# Fitting a helical minibinder to TsaE

The starting design was a 90-residue minibinder that laid two helices against TsaE, a tRNA threonylcarbamoyladenosine biosynthesis protein from Ectothiorhodospiraceae. Every structure and outcome here was computed, and none was measured.

Target: MQDPHELGPCNTTMAEYASCGETVKFQLPDCAATAALGAAIGRAFSAGMVYLYGDLGAGKTSMVRALLRSRGVEGAVRSPTYTLVETYETDTGRVFHLDLYRLAEPEELHFIGLDELEAADLLTLVEWPERGSGVLPAADLVVRLEHCNFPGEGGSAIDATDPADSPRHVELEPRSDSSAESLRRALSLLDIPSCSSK

Starting design: MRRRRGRRGRERRERQERIFRRAMERLGEFRAYEVLQNEDVPKSQIEQVYRQVKHMKEYLQEHMRDLPEFEELMKSQEEILKKLEERLKR

In silico complex, binder last:
């Protein structure tokens, strides 16, 4: 085996890469995996600003819903595209869910209580954070979801498959030391294949 | 002698007014009435809406006195705050 500071990939887990502050990239094979990641983030992150990037249907709201479920929230969870923010009291603290899809000007955010977004015990999840550029507080974690379009092989391209079950590429970028540690904990709770090696 | 706002000053002001009006529609009106019409809203959400409406009213009073709808908005926001306070006392 190589010396310890050059430990190869076979001994380095996804959680250990996250602790070093490196961006973590992998595939979520279906919507259940997206939900599992959301739940893991909800268990590992007690507070912070989480940016969720991705096109419509990429899985952002599903991830938020799973996170809230993991913290004991029941009932309907819908993205607050018109009102911009929805709040939840959960078993382990407050969660704000922002959706900035319909935000016309970033300065509208001054009216939702930006100073509350920096509270030490608040976890904030922001869909479409690029719409709030210049006003939103900095992210502690950046999540990027991309819908995978694999070339059709045999029958996979011929039936209308539920897009919610299709794979996603995900990229998790911690932006602070504390979020890197929290991401390590989230990934250690999660059992996702490290690649498509069958 | 005071100087008039130039074209950039007027355009910046008009933009600020548009931004405020949109926020008032979403938060000070739509969301506030939605909460008041629904008895099942958790207290924490009522508290958040209360703080948002209070902030909207303060901003209106400090920065938007010259809007044609200023008095109407002040009256409506004061009424909404009273109703939200009653909900919080239950």
């Amino acid at each position: 085996m190589q010396d310890p500071h050059e430990l190869g990939p076979c001994n380095t887990t996804m959680a250990e890469y996250a602790s070093c502050g490196e961006t973590v990239k992998f595939q979520l094979p279906d919507c259940a995996a997206t939900a599992a990641l959301g739940a893991a983030i909800g268990r590992a992150f007690s507070a912070g600003m989480v940016y969720l990037y991705g096109d419509l249907g990429a899985g952002k709201t599903s991830m938020v819903r799973a996170l809230l479920r993991s913290r004991g929230v029941e009932g309907a969870v819908r993205s607050p595209t018109y009102t911009l923010v929805e709040t939840y009291e959960t078993d382990t603290g407050r969660v704000f869910h922002l959706d900035l899809y319909r935000l016309a000007e970033p300065e509208e955010l001054h009216f939702i209580g930006l100073d509350e977004l920096e509270a030490a015990d608040l976890l904030t999840l922001v869909e479409w954070p690029e719409r709030g550029s210049g006003v939103l507080p900095a992210a502690d974690l950046v999540v990027r979801l991309e819908h995978c379009n694999f070339p059709g092989e045999g029958g996979s391209a011929i039936d209308a498959t539920d897009p919610a079950d299709s794979p996603r590429h995900v990229e998790l970028e911690p932006r602070s030391d504390s979020s890197a540690e929290s991401l390590r904990r989230a990934l250690s709770l999660l059992d996702i294949p490290s690649c498509s090696s069958k | 002698m005071r100087r008039r706002r130039g074209r950039r000053g007027r355009e910046r002001r008009e933009r600020q007014e548009r931004i405020f009006r949109r926020a008032m529609e979403r938060l000070g009106e739509f969301r506030a009435y939605e909460v008041l019409q629904n008895e099942d809203v958790p207290k924490s959400q009522i508290e958040q809406v209360y703080r948002q409406v209070k902030h909207m009213k303060e901003y209106l009073q400090e920065h938007m006195r010259d809007l044609p709808e200023f008095e109407e908005l002040m009256k409506s926001q004061e009424e909404i705050l009273k109703k939200l306070e009653e909900r919080l006392k239950r």

The binder's first helix presented Arg15, Arg22 and Arg26 to an acidic patch formed by target Glu105, Glu107 and Glu108. Its second helix reached the target strand at Glu86 and Thr87. Both gathered around target Phe111, an aromatic side chain on a helix. Mutations below always refer to the binder.

## Mutant 1: Arg22 to Leu, Arg31 to Phe

Introduced into this binder, these first-helix mutations were a large setback for predicted binding. The arginines had formed salt bridges with target Glu108 and Glu86, respectively. Leu22 found no lasting contact, while Phe31 settled against target Tyr82 and Thr83. That greasy contact apparently could not replace the charge pairing.

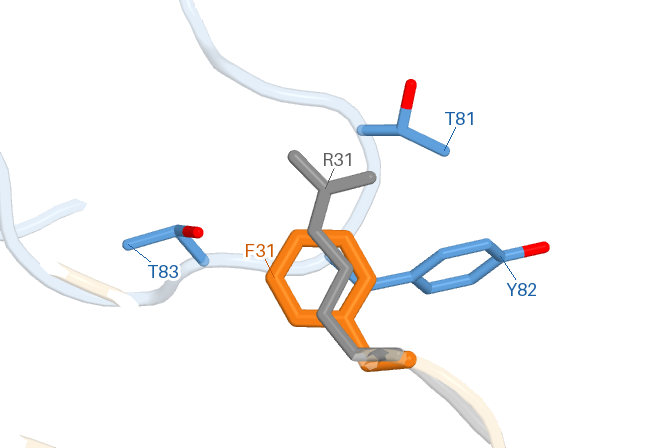
Arg31 to Phe beside target Tyr82 and Thr83, with the old binder overlaid on the new pose: old side chain gray, new orange, target residues blue. The close-ups each come from a single predicted structure, whose polar contacts are dashed; only those that persist from model to model count as bonds in the text.

## Mutant 2: Ile19 to Val, Arg26 to Tyr, Arg31 to Glu, Gln45 to Lys

With these mutations, the target was predicted to be held far more weakly. No reliable binding arrangement emerged. Glu31 put a negative charge where arginine had paired with target Glu86, so repulsion was one possible cause among the four changes.

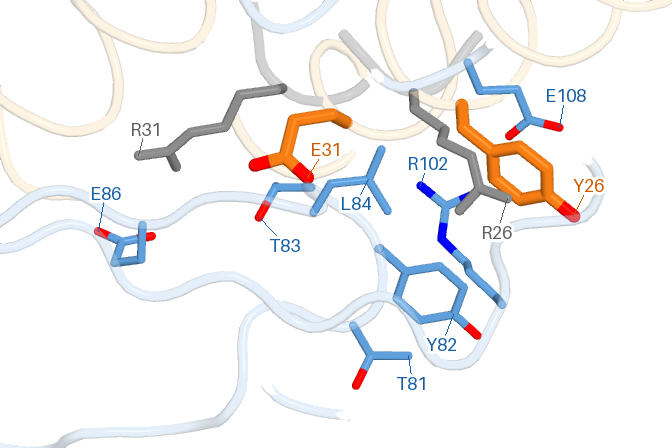
Arg26 to Tyr and Arg31 to Glu, with target Tyr82, Glu86 and Glu108.

## Mutant 3: Arg26 to Ile, Arg31 to Leu

Modelling suggested that this pair severely hindered recognition, leaving the binder's placement uncertain. Arg26 had hydrogen-bonded to the backbone of target Tyr82 and Arg102 and paired with target Glu108. Isoleucine could offer none of those polar interactions, nor could Leu31 pair with target Glu86.

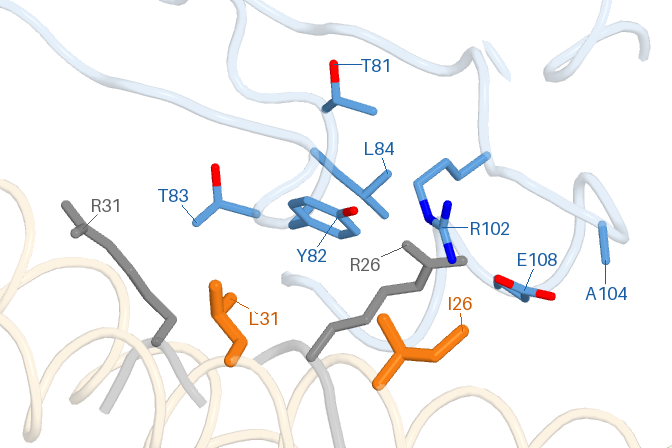
Arg26 to Ile and Arg31 to Leu, with target Tyr82, Arg102 and Glu108.

## Mutant 4: Gln45 to Met, Gln52 to Trp, His55 to Val, Met56 to Trp

Against the current lead, this mutant was predicted to bind much more weakly. Gln45 had hydrogen-bonded to the target strand, and the other three second-helix residues had bordered target Phe111. Two tryptophans may have crowded that spot, though there was no trustworthy pose to check.

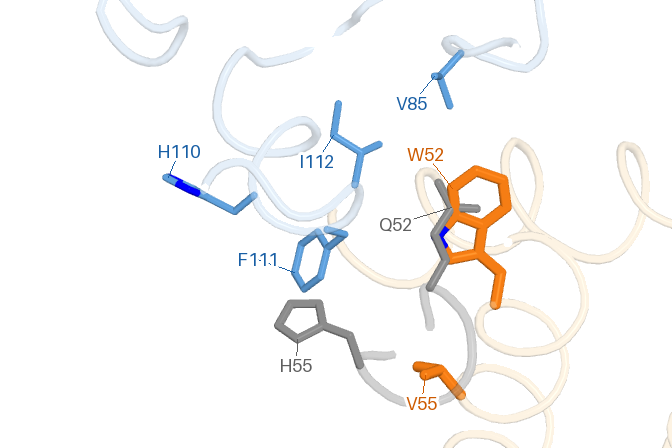
Gln52 to Trp and His55 to Val, with target Val85, Phe111 and Ile112.

## Mutant 5: Ile19 to Val, Phe30 to Glu, Tyr33 to Pro, Arg51 to Glu

This combination was roughly neutral for predicted binding and was not kept. The binder shifted, bringing Val19 onto target Phe111. Glu30 traded packing on target Tyr82 and Thr83 for a salt bridge with target Arg102, while binder positions 22 and 51 lost their bridges to target Glu108 and Glu116. Position 33 stayed out of contact. Gains and losses may have cancelled.

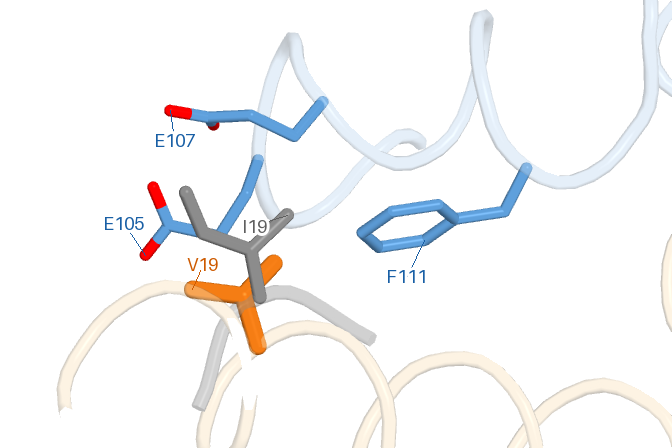
Ile19 to Val near target Glu105, Glu107 and Phe111, with the old binder overlaid on the new pose.

## Mutant 6: Ile19 to Met, Leu27 to Phe

With this pair, the computed hold on the target became far weaker. Met19 touched the same glutamates as isoleucine had. Phe27 stayed against target Phe111 and Ile112, exchanging target Thr83 for Leu84. These modest changes did not explain the drop.

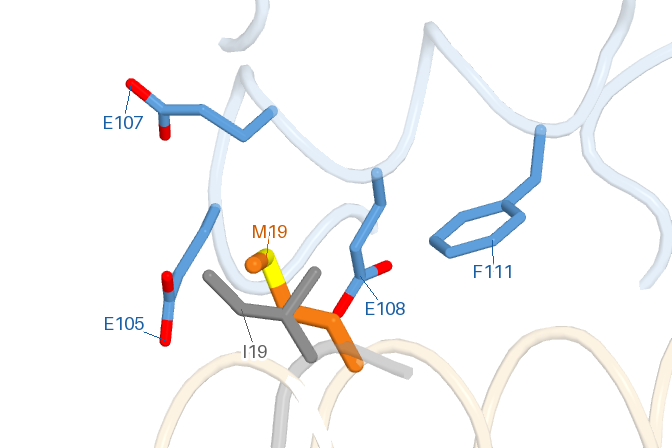
Ile19 to Met, with target Glu105, Glu107, Glu108 and Phe111.

## Mutant 7: Phe20 to Leu, Gln45 to Arg, Met56 to Leu, Tyr59 to Pro

Our model suggested that these mutations greatly impaired recognition. Leu20, Leu56 and Pro59 still touched target Phe111, and Arg45 replaced glutamine's hydrogen bonds with a salt bridge to target Glu86. However, binder Leu27 came away from target Phe111. Proline, which cannot donate a backbone hydrogen bond, may also have strained the second helix.

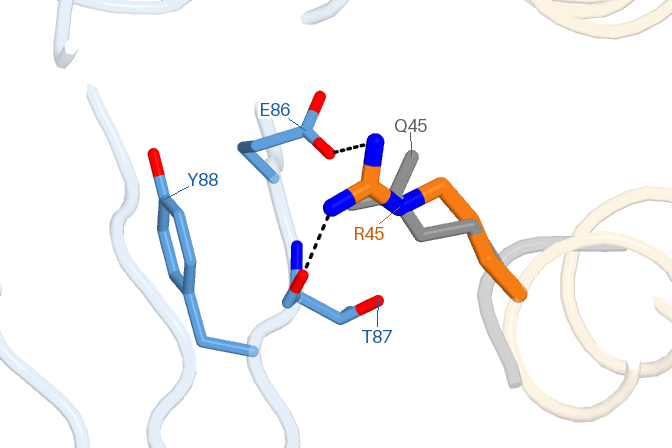
Gln45 to Arg, with target Glu86, Thr87 and Tyr88.

## Mutant 8: Glu25 to Ile, His55 to Met

Compared with the current lead, this mutant was expected to bind far more weakly, and its position could not be established. Glu25 had only grazed target Tyr82, while His55 had rested on target Phe111. Both replacements removed polar groups, but the old contacts offered no clear explanation.

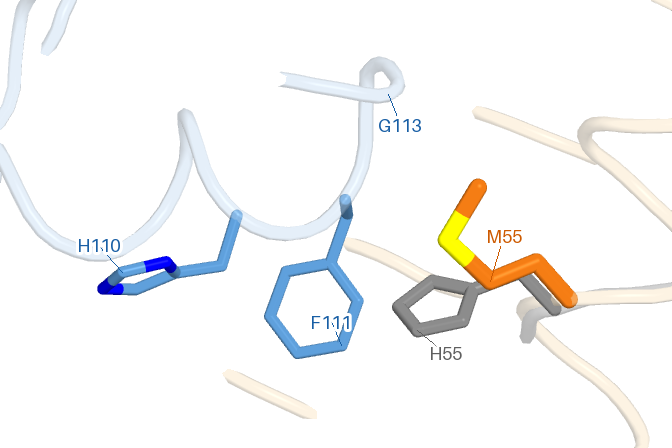
His55 to Met near target His110, Phe111 and Gly113, with the mutant overlaid on the earlier design's pose.

## Mutant 9: Ile19 to Val, Gln45 to Lys

Together, these mutations were an improvement for predicted binding. The smaller Val19 kept isoleucine's contacts with the acidic patch. Lys45 exchanged hydrogen bonds to the target strand for a salt bridge with target Glu86, which binder Arg31 relinquished. Lysine plausibly suited this acidic partner, although neither mutation was tried alone. Both were carried forward in the new lead.

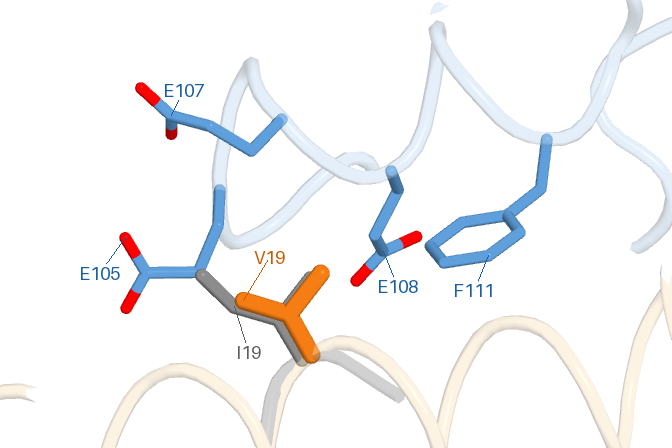
Ile19 to Val, with target Glu105, Glu107, Glu108 and Phe111.

## Mutant 10: Arg15 to Gln, Arg22 to Gln, Leu27 to Met, Arg31 to Ala

With these mutations, the target was predicted to be held much less tightly. Gln15 lost the salt bridges to target Glu105 and Glu107, and Gln22 offered target Glu108 only a hydrogen bond. Met27 left target Phe111, and Ala31 scarcely reached the target. Stripping positive charge from opposite an acidic surface was a likely contributor.

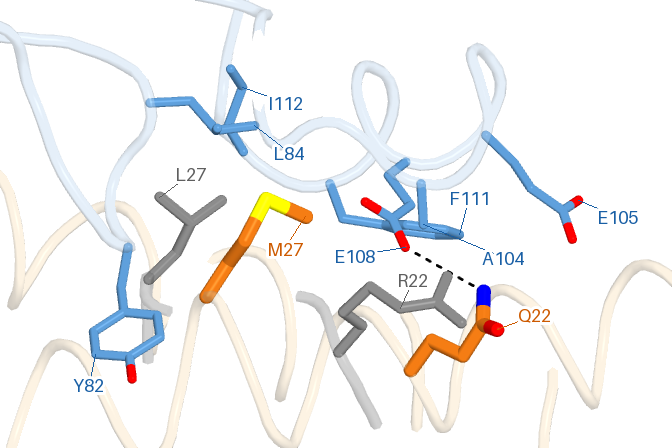
Leu27 to Met and Arg22 to Gln, with target Leu84, Glu108, Phe111 and Ile112.

## Mutant 11: Met1 to Pro, Arg26 to Tyr, Gln52 to Phe, His55 to Asn

Modelling suggested that this set enhanced recognition. Tyr26 gave up arginine's backbone bonds and salt bridge, but lay against target Thr83, Leu84 and Phe111 while hydrogen-bonding to target Glu108. Where glutamine had hardly made contact, Phe52 packed against target Leu84, Val85 and Phe111. Asn55 kept histidine's contact with target Phe111 and added hydrogen bonds to the backbone there and at Ile112. Position 1 remained outside the interface.

The two rings probably covered the hydrophobic patch more fully. Tyr26 had also appeared in mutant 2, so its value may have depended on the accompanying changes. All four mutations entered the new lead.

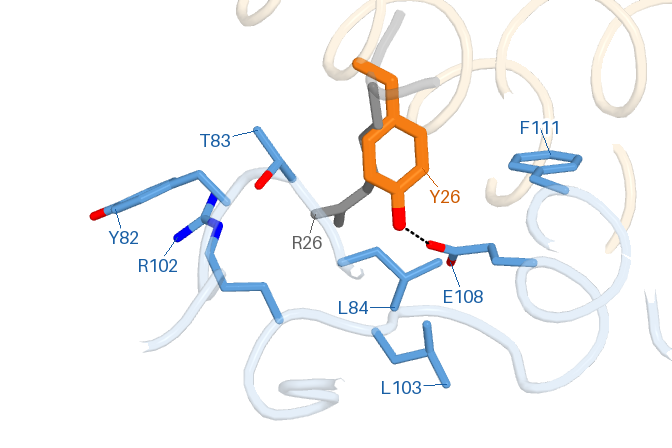
Arg26 to Tyr, with target Thr83, Leu84, Glu108 and Phe111.

## Mutant 12: Arg15 to His, Tyr26 to Arg

Set against the current lead, this mutant was predicted to bind far more weakly. Arg26 regained its original polar contacts but lacked tyrosine's packing on target Phe111, and binder Phe52 lost target Leu84 and Val85. This hinted that the rings supported each other. However, His15 also loosened contact with target Glu105, so the blame could not be assigned.

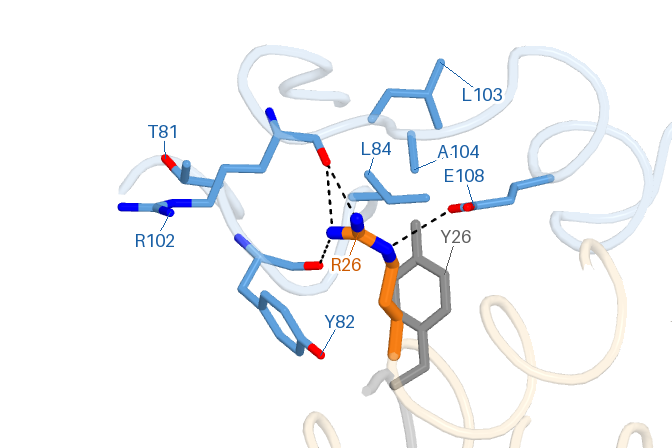
Tyr26 to Arg, with target Tyr82, Leu84, Arg102 and Glu108.

## Mutant 13: Arg15 to Tyr, Tyr33 to Asn, Met56 to Gly, Tyr59 to Trp

These mutations dealt a major blow to predicted binding, and no dependable pose emerged. Met56 and Tyr59 had both rested on target Phe111. Glycine removed a side chain there and may have loosened the helix, while tryptophan demanded more room. Tyr15 also removed a charge beside target Glu105.

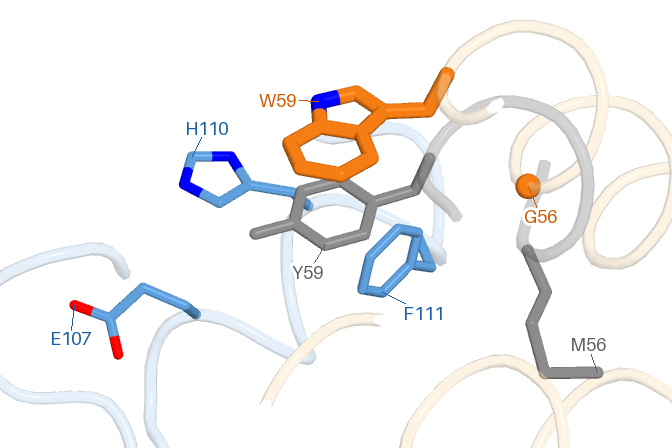
Tyr59 to Trp and Met56 to Gly, with target Glu107, His110 and Phe111.

## Mutant 14: Glu25 to Arg, Gln48 to Phe, Asn55 to Asp, Tyr59 to Trp

With this set, the modelled hold on the target was much weaker and the placement uncertain. Phe48 could not reproduce glutamine's hydrogen bond to target Thr87. Aspartate, unlike asparagine, cannot normally donate a side-chain hydrogen bond, so Asp55 may have been a poor partner for the target backbone.

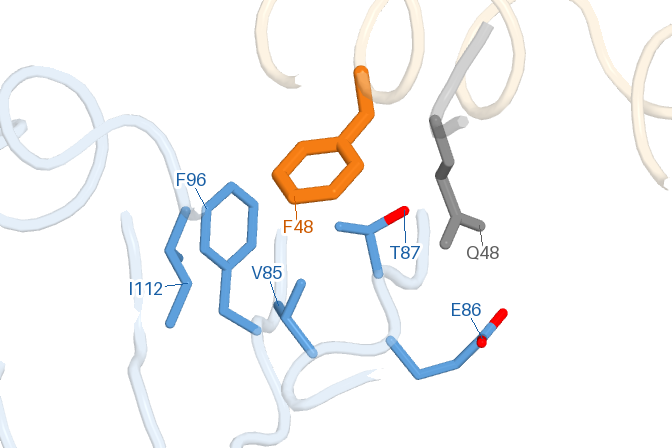
Gln48 to Phe, with target Val85, Thr87, Phe96 and Ile112.

## Mutant 15: Phe30 to Tyr, Gln48 to Arg, Arg51 to Lys, Met56 to Phe

Our model suggested that these mutations strongly hindered recognition. Tyr30 gained a hydrogen bond to the backbone of target Thr83. Arg48 took over position 51's salt bridge with target Glu116, but approached the like-charged target Arg94. Meanwhile, Phe56 only brushed target Phe111, binder Tyr26 left it, and binder Phe52 lost target Leu84. The new polar contacts apparently could not offset the disturbed packing.

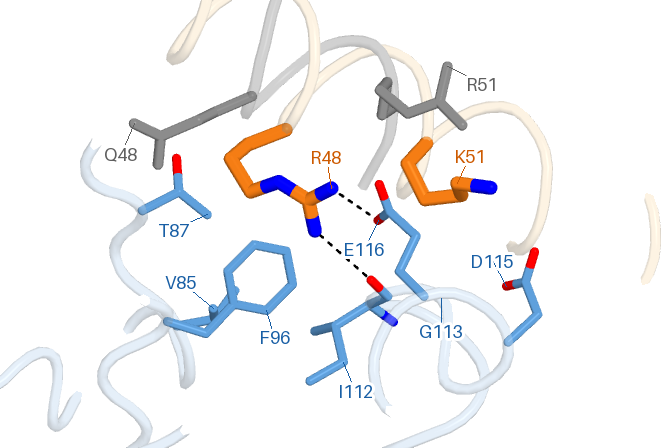
Gln48 to Arg and Arg51 to Lys, with target Thr87, Ile112 and Glu116.

## What TsaE wants from a binder

The best design overall was mutant 11, predicted to bind better than the start through a confidently modelled interface. It carried Pro1, Val19, Tyr26, Lys45, Phe52 and Asn55.

Final design: PRRRRGRRGRERRERQERVFRRAMEYLGEFRAYEVLQNEDVPKSKIEQVYRFVKNMKEYLQEHMRDLPEFEELMKSQEEILKKLEERLKR

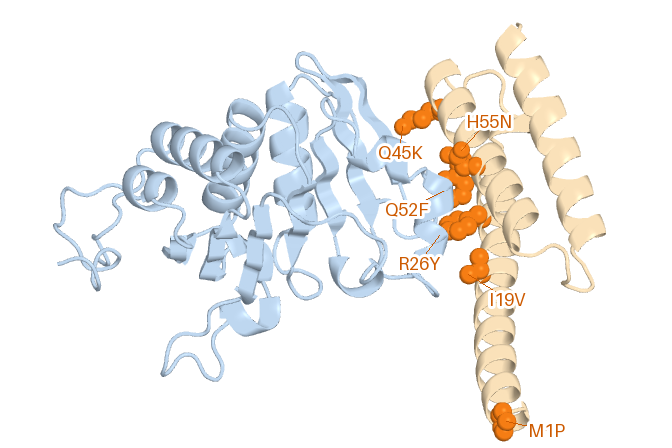
The final complex, with the target pale blue, the binder pale orange and side chains that differ from the start as orange spheres.

The predictions favored close packing around target Leu84, Val85 and Phe111. In the binder, that meant aromatic rings at 26 and 52, flanked by Val19, Met56 and Tyr59. Hydrogen-bonding groups completed the fit: Tyr26 to target Glu108, Gln48 to target Thr87, and Asn55 to the target backbone.

Around that centre, they favored positive charge, with binder Arg15 and Arg18 near target Glu105, Arg22 at target Glu108, Lys45 at target Glu86 and Arg51 at target Glu116.

They disfavored combinations that neutralized several first-helix arginines, put tryptophans near target Phe111, or placed proline or glycine in the second helix. Because mutations always came in groups, these preferences remain inferences about combinations.